Biochemist: A tyrosine stands among the largely hydrophobic helices at our site on the RNase III domain of Ribonuclease 3 from Onion yellows phytoplasma.

The target is: IQTLFQTLNITPQNLTLYKQALTHSSYSNEQNPPQEDNERLEFLGDAIVGLLMADYLYSQSKEDEGIMTKKRAQAVCERSLTIYAHNIELQNYLLLGKGEKNKDFNAKSIIADTFEALFGAIYLDLG

The starting nanobody is: ELQLVESGGGLVQAGGSLTVSCAASGRILIVLEMAWSRQAPGKERELVAGIDIFGDINYADTVKGRFTISRDNAKNTLYLQMNSLKPEDTAMYYCAAEFILVYNFRVNPWYWGQGTQVTVSG

Predicted complex (target, then binder):
Amino acid sequence: IQTLFQTLNITPQNLTLYKQALTHSSYSNEQNPPQEDNERLEFLGDAIVGLLMADYLYSQSKEDEGIMTKKRAQAVCERSLTIYAHNIELQNYLLLGKGEKNKDFNAKSIIADTFEALFGAIYLDLG
Amino acid sequence: ELQLVESGGGLVQAGGSLTVSCAASGRILIVLEMAWSRQAPGKERELVAGIDIFGDINYADTVKGRFTISRDNAKNTLYLQMNSLKPEDTAMYYCAAEFILVYNFRVNPWYWGQGTQVTVSG
Repeated sequence: IQTLFQTLNITPQNLTLYKQALTHSSYSNEQNPPQEDNERLEFLGDAIVGLLMADYLYSQSKEDEGIMTKKRAQAVCERSLTIYAHNIELQNYLLLGKGEKNKDFNAKSIIADTFEALFGAIYLDLG
Repeated sequence: ELQLVESGGGLVQAGGSLTVSCAASGRILIVLEMAWSRQAPGKERELVAGIDIFGDINYADTVKGRFTISRDNAKNTLYLQMNSLKPEDTAMYYCAAEFILVYNFRVNPWYWGQGTQVTVSG
């Protein structure tokens, strides 16, 4: 996890937020008692990533709102979020339950959700 | 660290073709726009072509119809196909990119590569 903070160029103040952001529900459900998962952080992070893209789109051009809305959706879709997550090797830090770990093909939705949850954690910790 | 590394430059005859590429690596969170600029000896740097994360493309009038920009977002690689080259296209070609850093929620200033020389003779 320290490598992730170096990659992001941040100094975390509350490590619990980042551990929560990296915890998929499959992992938390296997704990006794269950740990907090990243779903609430993902909800918050979704809005933050959207705000970043809206701010960029507004500053970049004078395009109509309808076009900007479509572009924002494209920039924050699962495929795009997965690309961003892989850029920082986020898959290496994710806490998954045994069933999710054994799948060969992937966790694209899980990685994308984790990326948004990370934004939520950063916002609450450093905002 | 963020690195932009250009390659593919060289010497080519007028009317010829050349492809230059740029690989972005390091601490890249979100790559927004990538662009090629060029600087000829004694002249100011000028934008040649840009392509944003959405695929929207902009070309300088002097290269429109002759140059084609493209990018591979999964590999963070930028390409410039240059056809029908002229002596006035001789310049150092620089890759540039615009990024977002997560914690400040702001677009960062453009970052530039070291450049690759394209020389068009004849």

Structural biologist: All structures and effects on binding here are a prediction model's best guesses, not measurements. Numbering runs sequentially along each chain rather than following an antibody scheme.

Biochemist: Binder Leu29 rests on target Ile88, Phe115 and Phe119, and binder Ile53 on target Tyr84, while Glu33 grazes target Tyr56 and Gln60. Assume L29Y, E33D and I53L are introduced. Is binding predicted to drop?

Structural biologist: No, it's predicted to rise, making this the working design. Tyr29 gives up that packing, but Asp33 and the Leu53 backbone hydrogen-bond to target Tyr56, and Leu53 lies against target Met53 and Tyr56. Those gains may outweigh the loss.

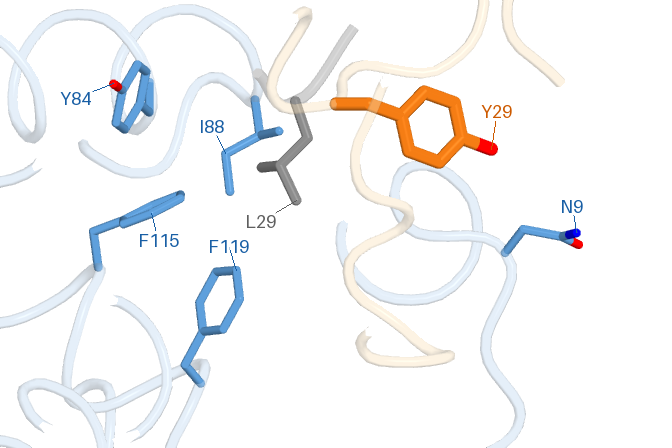
L29Y, with the old side chain gray, the new one orange, and target Asn9, Ile88, Phe115 and Phe119 blue. Here and below, any dashes link polar atoms that lie close in one sampled model; the text counts only contacts that most of the models share.

Biochemist: Binder Asp52 hydrogen-bonds to target Gln60; Phe105, in CDR3, contacts target Ile48, Leu52, Ile122 and Tyr123. Say we introduce D52L and F105L. Gain, loss or no real change?

Structural biologist: A predicted loss, so neither stays. Leu105 trades target Ile48 and Leu52 for Phe119. Leucine at binder position 52 cannot keep the hydrogen bond, a possible cause.

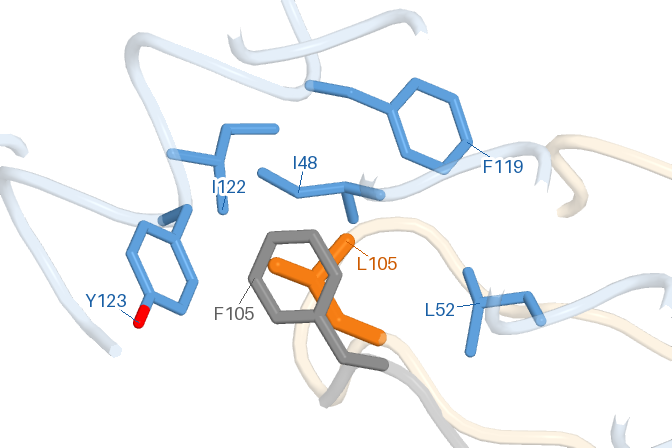
F105L beside target Ile48, Leu52, Phe119, Ile122 and Tyr123.

Biochemist: Binder Ile28 brushes target Ile88, Leu53 meets target Met53 and Tyr56, and Val102 touches target Phe119 and Ile122. Weaker or stronger with I28H, L53F and V102L?

Structural biologist: Far weaker in the prediction, and discarded. No reliable pose emerges, so crowding by the larger side chains is only a guess.

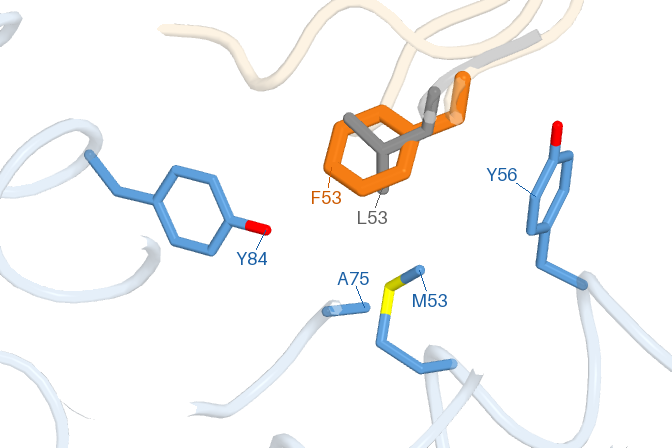
L53F among target Met53, Tyr56, Ala75 and Tyr84.

Biochemist: Phe54, in CDR2, nestles among target Tyr56, Leu57, Lys71, Gln74 and Ala75; binder Ile28 and Phe105 sit as before. What is the net effect of I28D, F54H and F105M?

Structural biologist: A large predicted loss, also discarded. The binder cannot be placed with confidence. Polar histidine may suit that niche poorly, but no change is isolated.

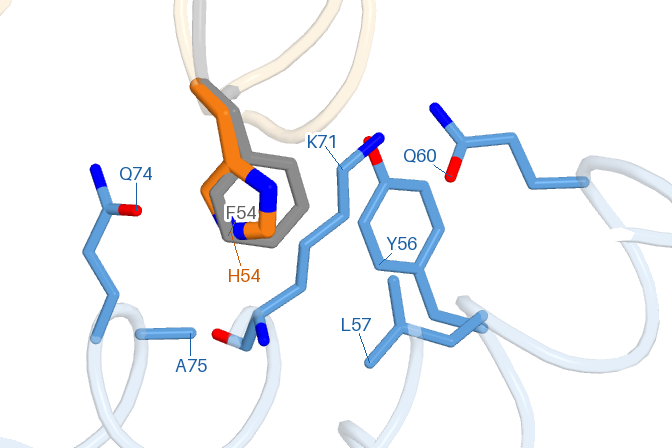
F54H, with the variant laid onto the earlier pose, near target Tyr56, Leu57, Lys71 and Ala75.

Biochemist: Binder Asn58 has no stable contact, Tyr103 touches target Ile10, and Phe105 holds its hydrophobic patch. Do N58K, Y103R and F105L strengthen the hold?

Structural biologist: Yes, predicted binding strengthens, and all three are kept. Arg103 lies along target Asn9 and Ile10, hydrogen-bonding to the Asn9 backbone, which plausibly helps. Leu105 meets target Phe119, Ile122 and Tyr123, so leucine looks acceptable there.

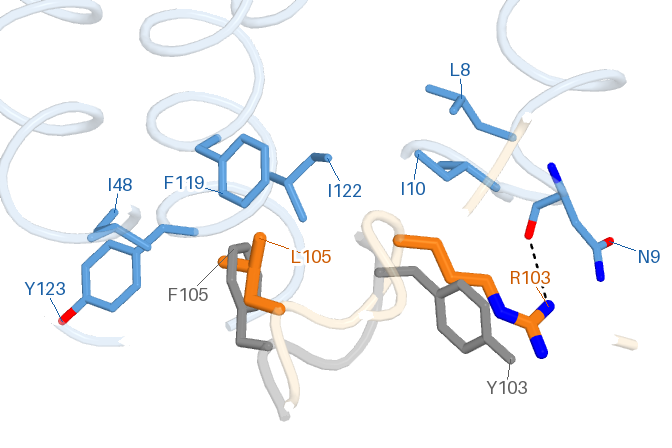
F105L and Y103R with target Asn9, Ile10, Phe119, Ile122 and Tyr123.

Biochemist: Binder Asp33 hydrogen-bonds to target Tyr56, while binder Lys58 and Pro109 lack lasting contacts. Predict the consequence of D33E, K58N and P109D.

Structural biologist: Probably much weaker engagement, so the working design stands. Glu33 loses the bond, and binder Leu53 and Phe54 also let go of target Tyr56. Glutamate may be too long for this arrangement.

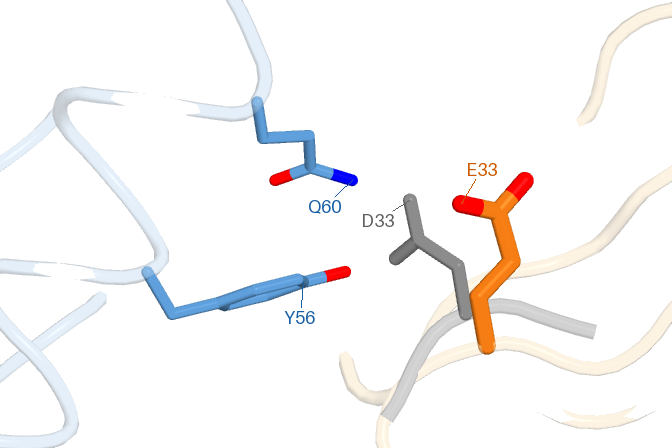
D33E beside target Tyr56 and Gln60.

Biochemist: Binder Ile28 now leans on target Leu8, and Glu98 skims target Tyr56. Assume I28G and E98L are introduced. Is binding predicted to drop?

Structural biologist: No, it's predicted to rise, and both carry forward. Gly28 makes only glancing contacts and binder Asp52 loses its hydrogen bond, but Leu98 settles against target Tyr56 and Gln60. That aromatic ring may prefer a nonpolar neighbour here.

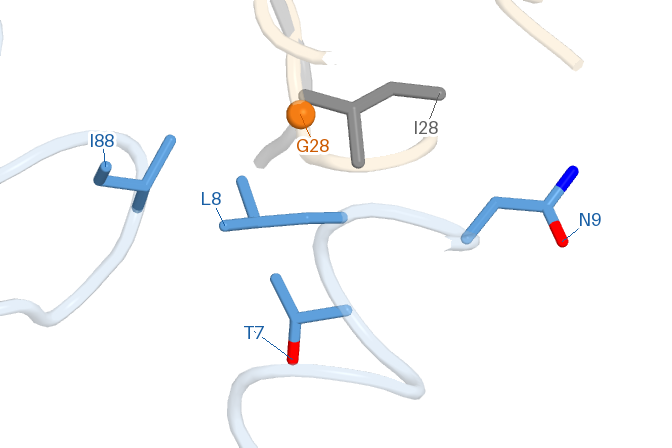
I28G near target Thr7, Leu8, Asn9 and Ile88.

Biochemist: Binder Arg27 touches target Thr7 and forms a salt bridge with target Glu89; binder Asp56 forms another with target Lys71. Leu105 sits as before. With R27L, D56G and L105F, gain, loss or no real change?

Structural biologist: A large predicted loss; none stays. Phe105 adds contacts with target Ile48 and Leu52, but both salt bridges vanish, and the extra packing apparently cannot compensate.

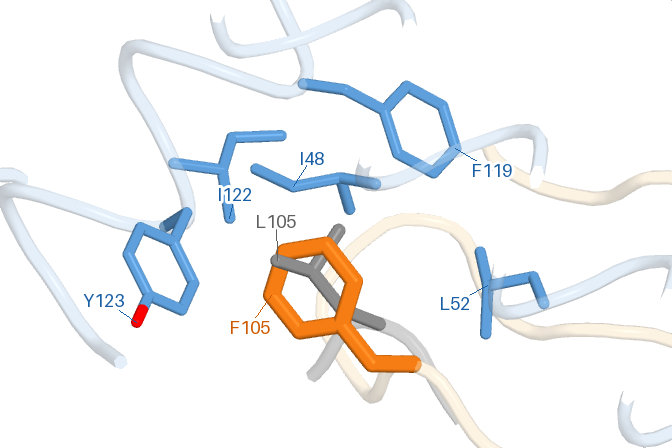
L105F against target Ile48, Leu52, Phe119, Ile122 and Tyr123.

Biochemist: Ile30, in CDR1, contacts target Tyr84 and Phe115, and binder Phe54 fills its niche. Weaker or stronger with I30L and F54M?

Structural biologist: Predicted weaker, so both are dropped. Leu30 loses target Phe115, Met54 retains only target Gln74 and Ala75, and both salt bridges go. Shape seems to matter beyond hydrophobicity.

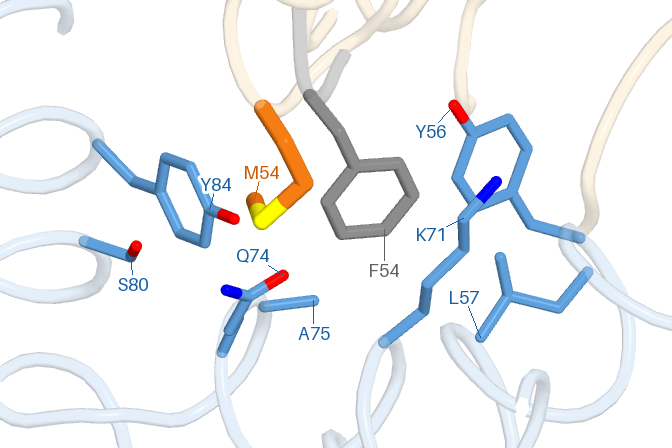
F54M among target Tyr56, Leu57, Lys71, Gln74 and Ala75.

Biochemist: Binder Gly28 grazes target Thr7, Leu8 and Ile88, and Ile30 again meets its aromatic partners. What is the net effect of G28L and I30L?

Structural biologist: A large computed loss, so neither is kept. Leu28 only brushes target Ile88, Leu30 again misses target Phe115, and Arg27 loses its salt bridge. CDR1 may fit less well.

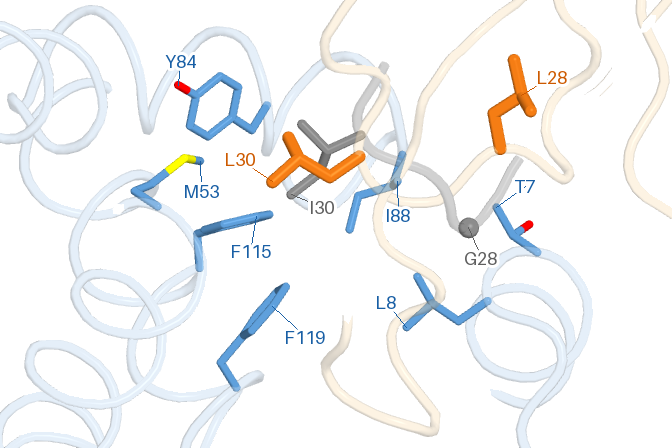
I30L and G28L near target Thr7, Leu8, Tyr84, Ile88 and Phe115.

Biochemist: Binder Val102 now touches target Leu8 and Phe119; binder Pro109 still has no steady partner. Do V102I and P109D strengthen the hold?

Structural biologist: Yes, modelled binding strengthens, and both join the working design. Ile102 also reaches target Phe115, its extra carbon plausibly filling hydrophobic space. Asp109 makes no stable contact, so its contribution is unclear.

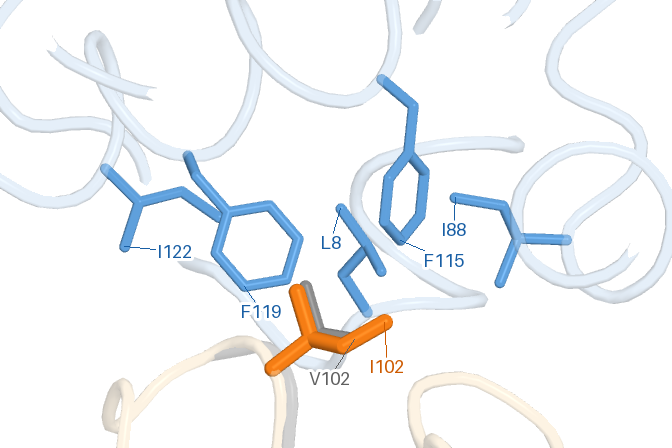
V102I beside target Leu8, Phe115 and Phe119.

Biochemist: Binder Leu32 lies against target Met53 and Tyr56, and Asp33 bonds to that tyrosine. Assume L32M and D33Q are introduced. Is binding predicted to drop?

Structural biologist: Yes, it's predicted to drop sharply; both are rejected. Met32 loses target Met53 and Gln33 loses the bond, although CDR1 gains backbone hydrogen bonds to target Asn87. Like glutamate, glutamine may be too long.

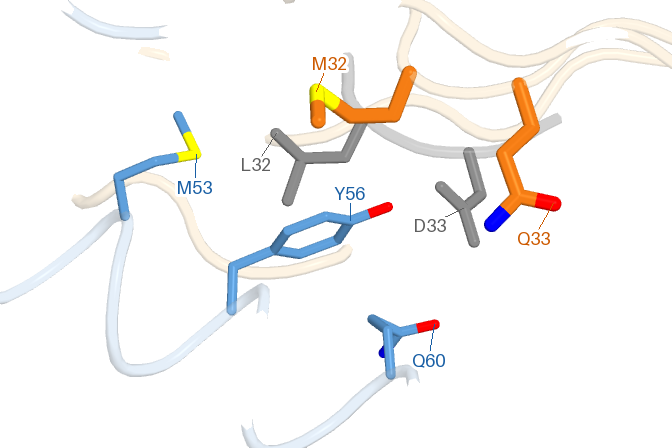
L32M and D33Q with target Met53, Tyr56 and Gln60.

Biochemist: Binder Leu98 presses on target Tyr56 and Gln60; Leu105 now covers target Ile48, Phe119, Ile122 and Tyr123. Predict the consequence of L98I and L105G.

Structural biologist: Probably far weaker engagement, so the working design stands. Ile98 merely skims target Gln60, and Gly105 target Leu52. Losing packing at both patches is the likely cost.

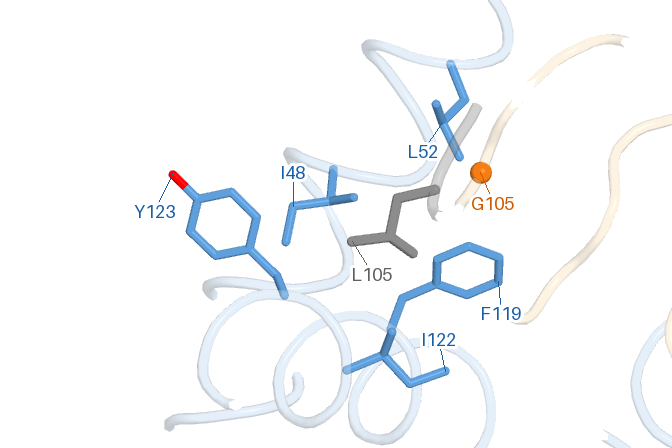
L105G beside target Ile48, Leu52, Phe119, Ile122 and Tyr123.

Biochemist: Binder Gly28 touches lightly, Asn104 has no regular partner, and Leu105 covers the same patch. Say we introduce G28A, N104R and L105G. Gain, loss or no real change?

Structural biologist: A large predicted loss, and nothing is kept. Ala28 grazes target Ile88, Arg104 finds no stable partner, and binder Leu53 and Phe54 lose target Tyr56. Gly105 again leaves its patch uncovered, which probably contributes.

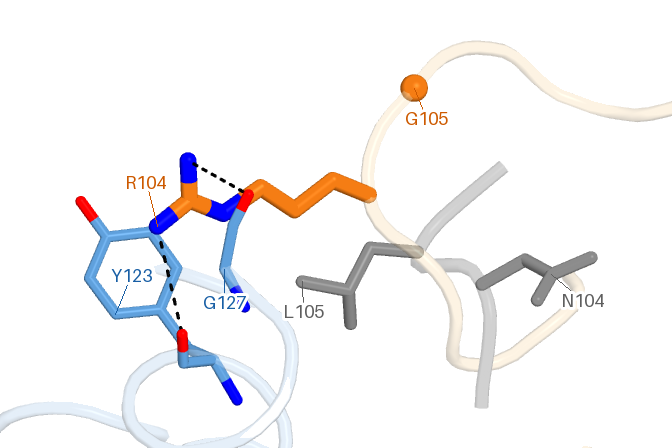
L105G and N104R, with the old binder laid onto the new pose, near target Tyr123 and Gly127.

Biochemist: Binder Ile30 contacts target Met53, Tyr84 and Phe115, binder Phe54 occupies its niche, and Arg106 brushes target Leu52. Weaker or stronger with I30Y, F54L and R106Y?

Structural biologist: Predicted weaker, and set aside. Tyr30 hydrogen-bonds to target Asn87 but leaves Met53 and Phe115, Leu54 loses target Tyr56 and Leu57, and Tyr106 adds little contact. Lost packing may explain it, along with the loss of Arg27's salt bridge.

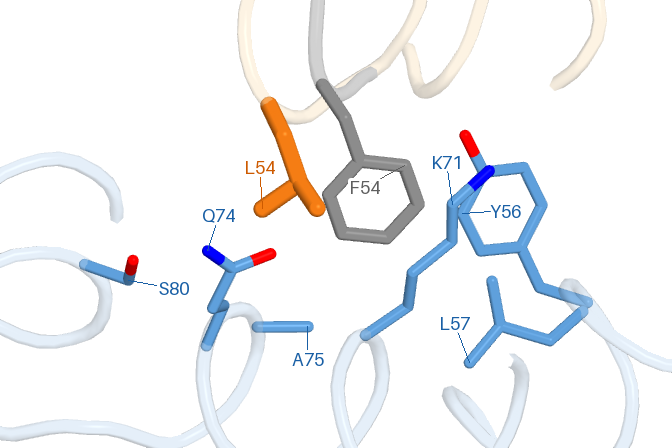
F54L among target Tyr56, Leu57, Lys71, Gln74 and Ala75.

Biochemist: Which variant is best overall?

Structural biologist: The one carrying I28G, L29Y, E33D, I53L, N58K, E98L, V102I, Y103R, F105L and P109D. It is predicted to bind far better than the start, with a confidently modelled interface.

Its sequence is: ELQLVESGGGLVQAGGSLTVSCAASGRGYIVLDMAWSRQAPGKERELVAGIDLFGDIKYADTVKGRFTISRDNAKNTLYLQMNSLKPEDTAMYYCAALFILIRNLRVNDWYWGQGTQVTVSG

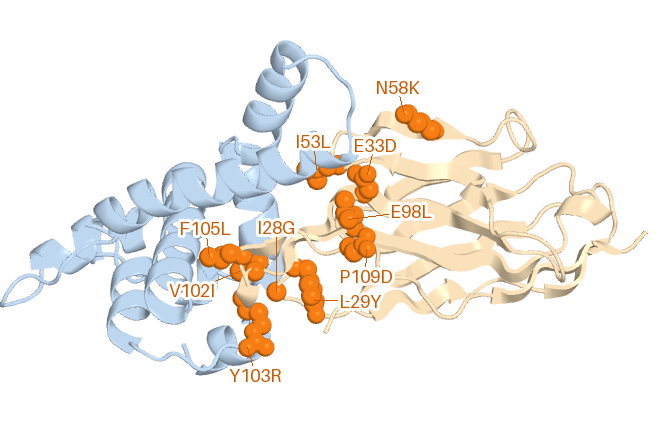
The final complex, with the target pale blue, the binder pale orange, and side chains that differ from the start as orange spheres.

Biochemist: So what does this target want?

Structural biologist: The predictions favor surrounding target Tyr56 with a short hydrogen-bonding side chain, binder Asp33, and nonpolar Leu32, Leu53, Phe54, Leu98 and Val107. They favor branched hydrophobic residues across the neighbouring helices: binder Ile30 on target Tyr84 and Phe115, Ile100 on target Leu52 and Met53, Ile102 on target Phe115 and Phe119, and Leu105 on target Ile122 and Tyr123. Binder Arg27 and Asp56 supply opposite charges for target Glu89 and Lys71.

Because changes come in groups, individual credit is inferred. Still, the predictions argue against lengthening binder residue 33, replacing Ile30 or Phe54, stripping the side chain from 105, or trading salt bridges for more hydrophobic contact.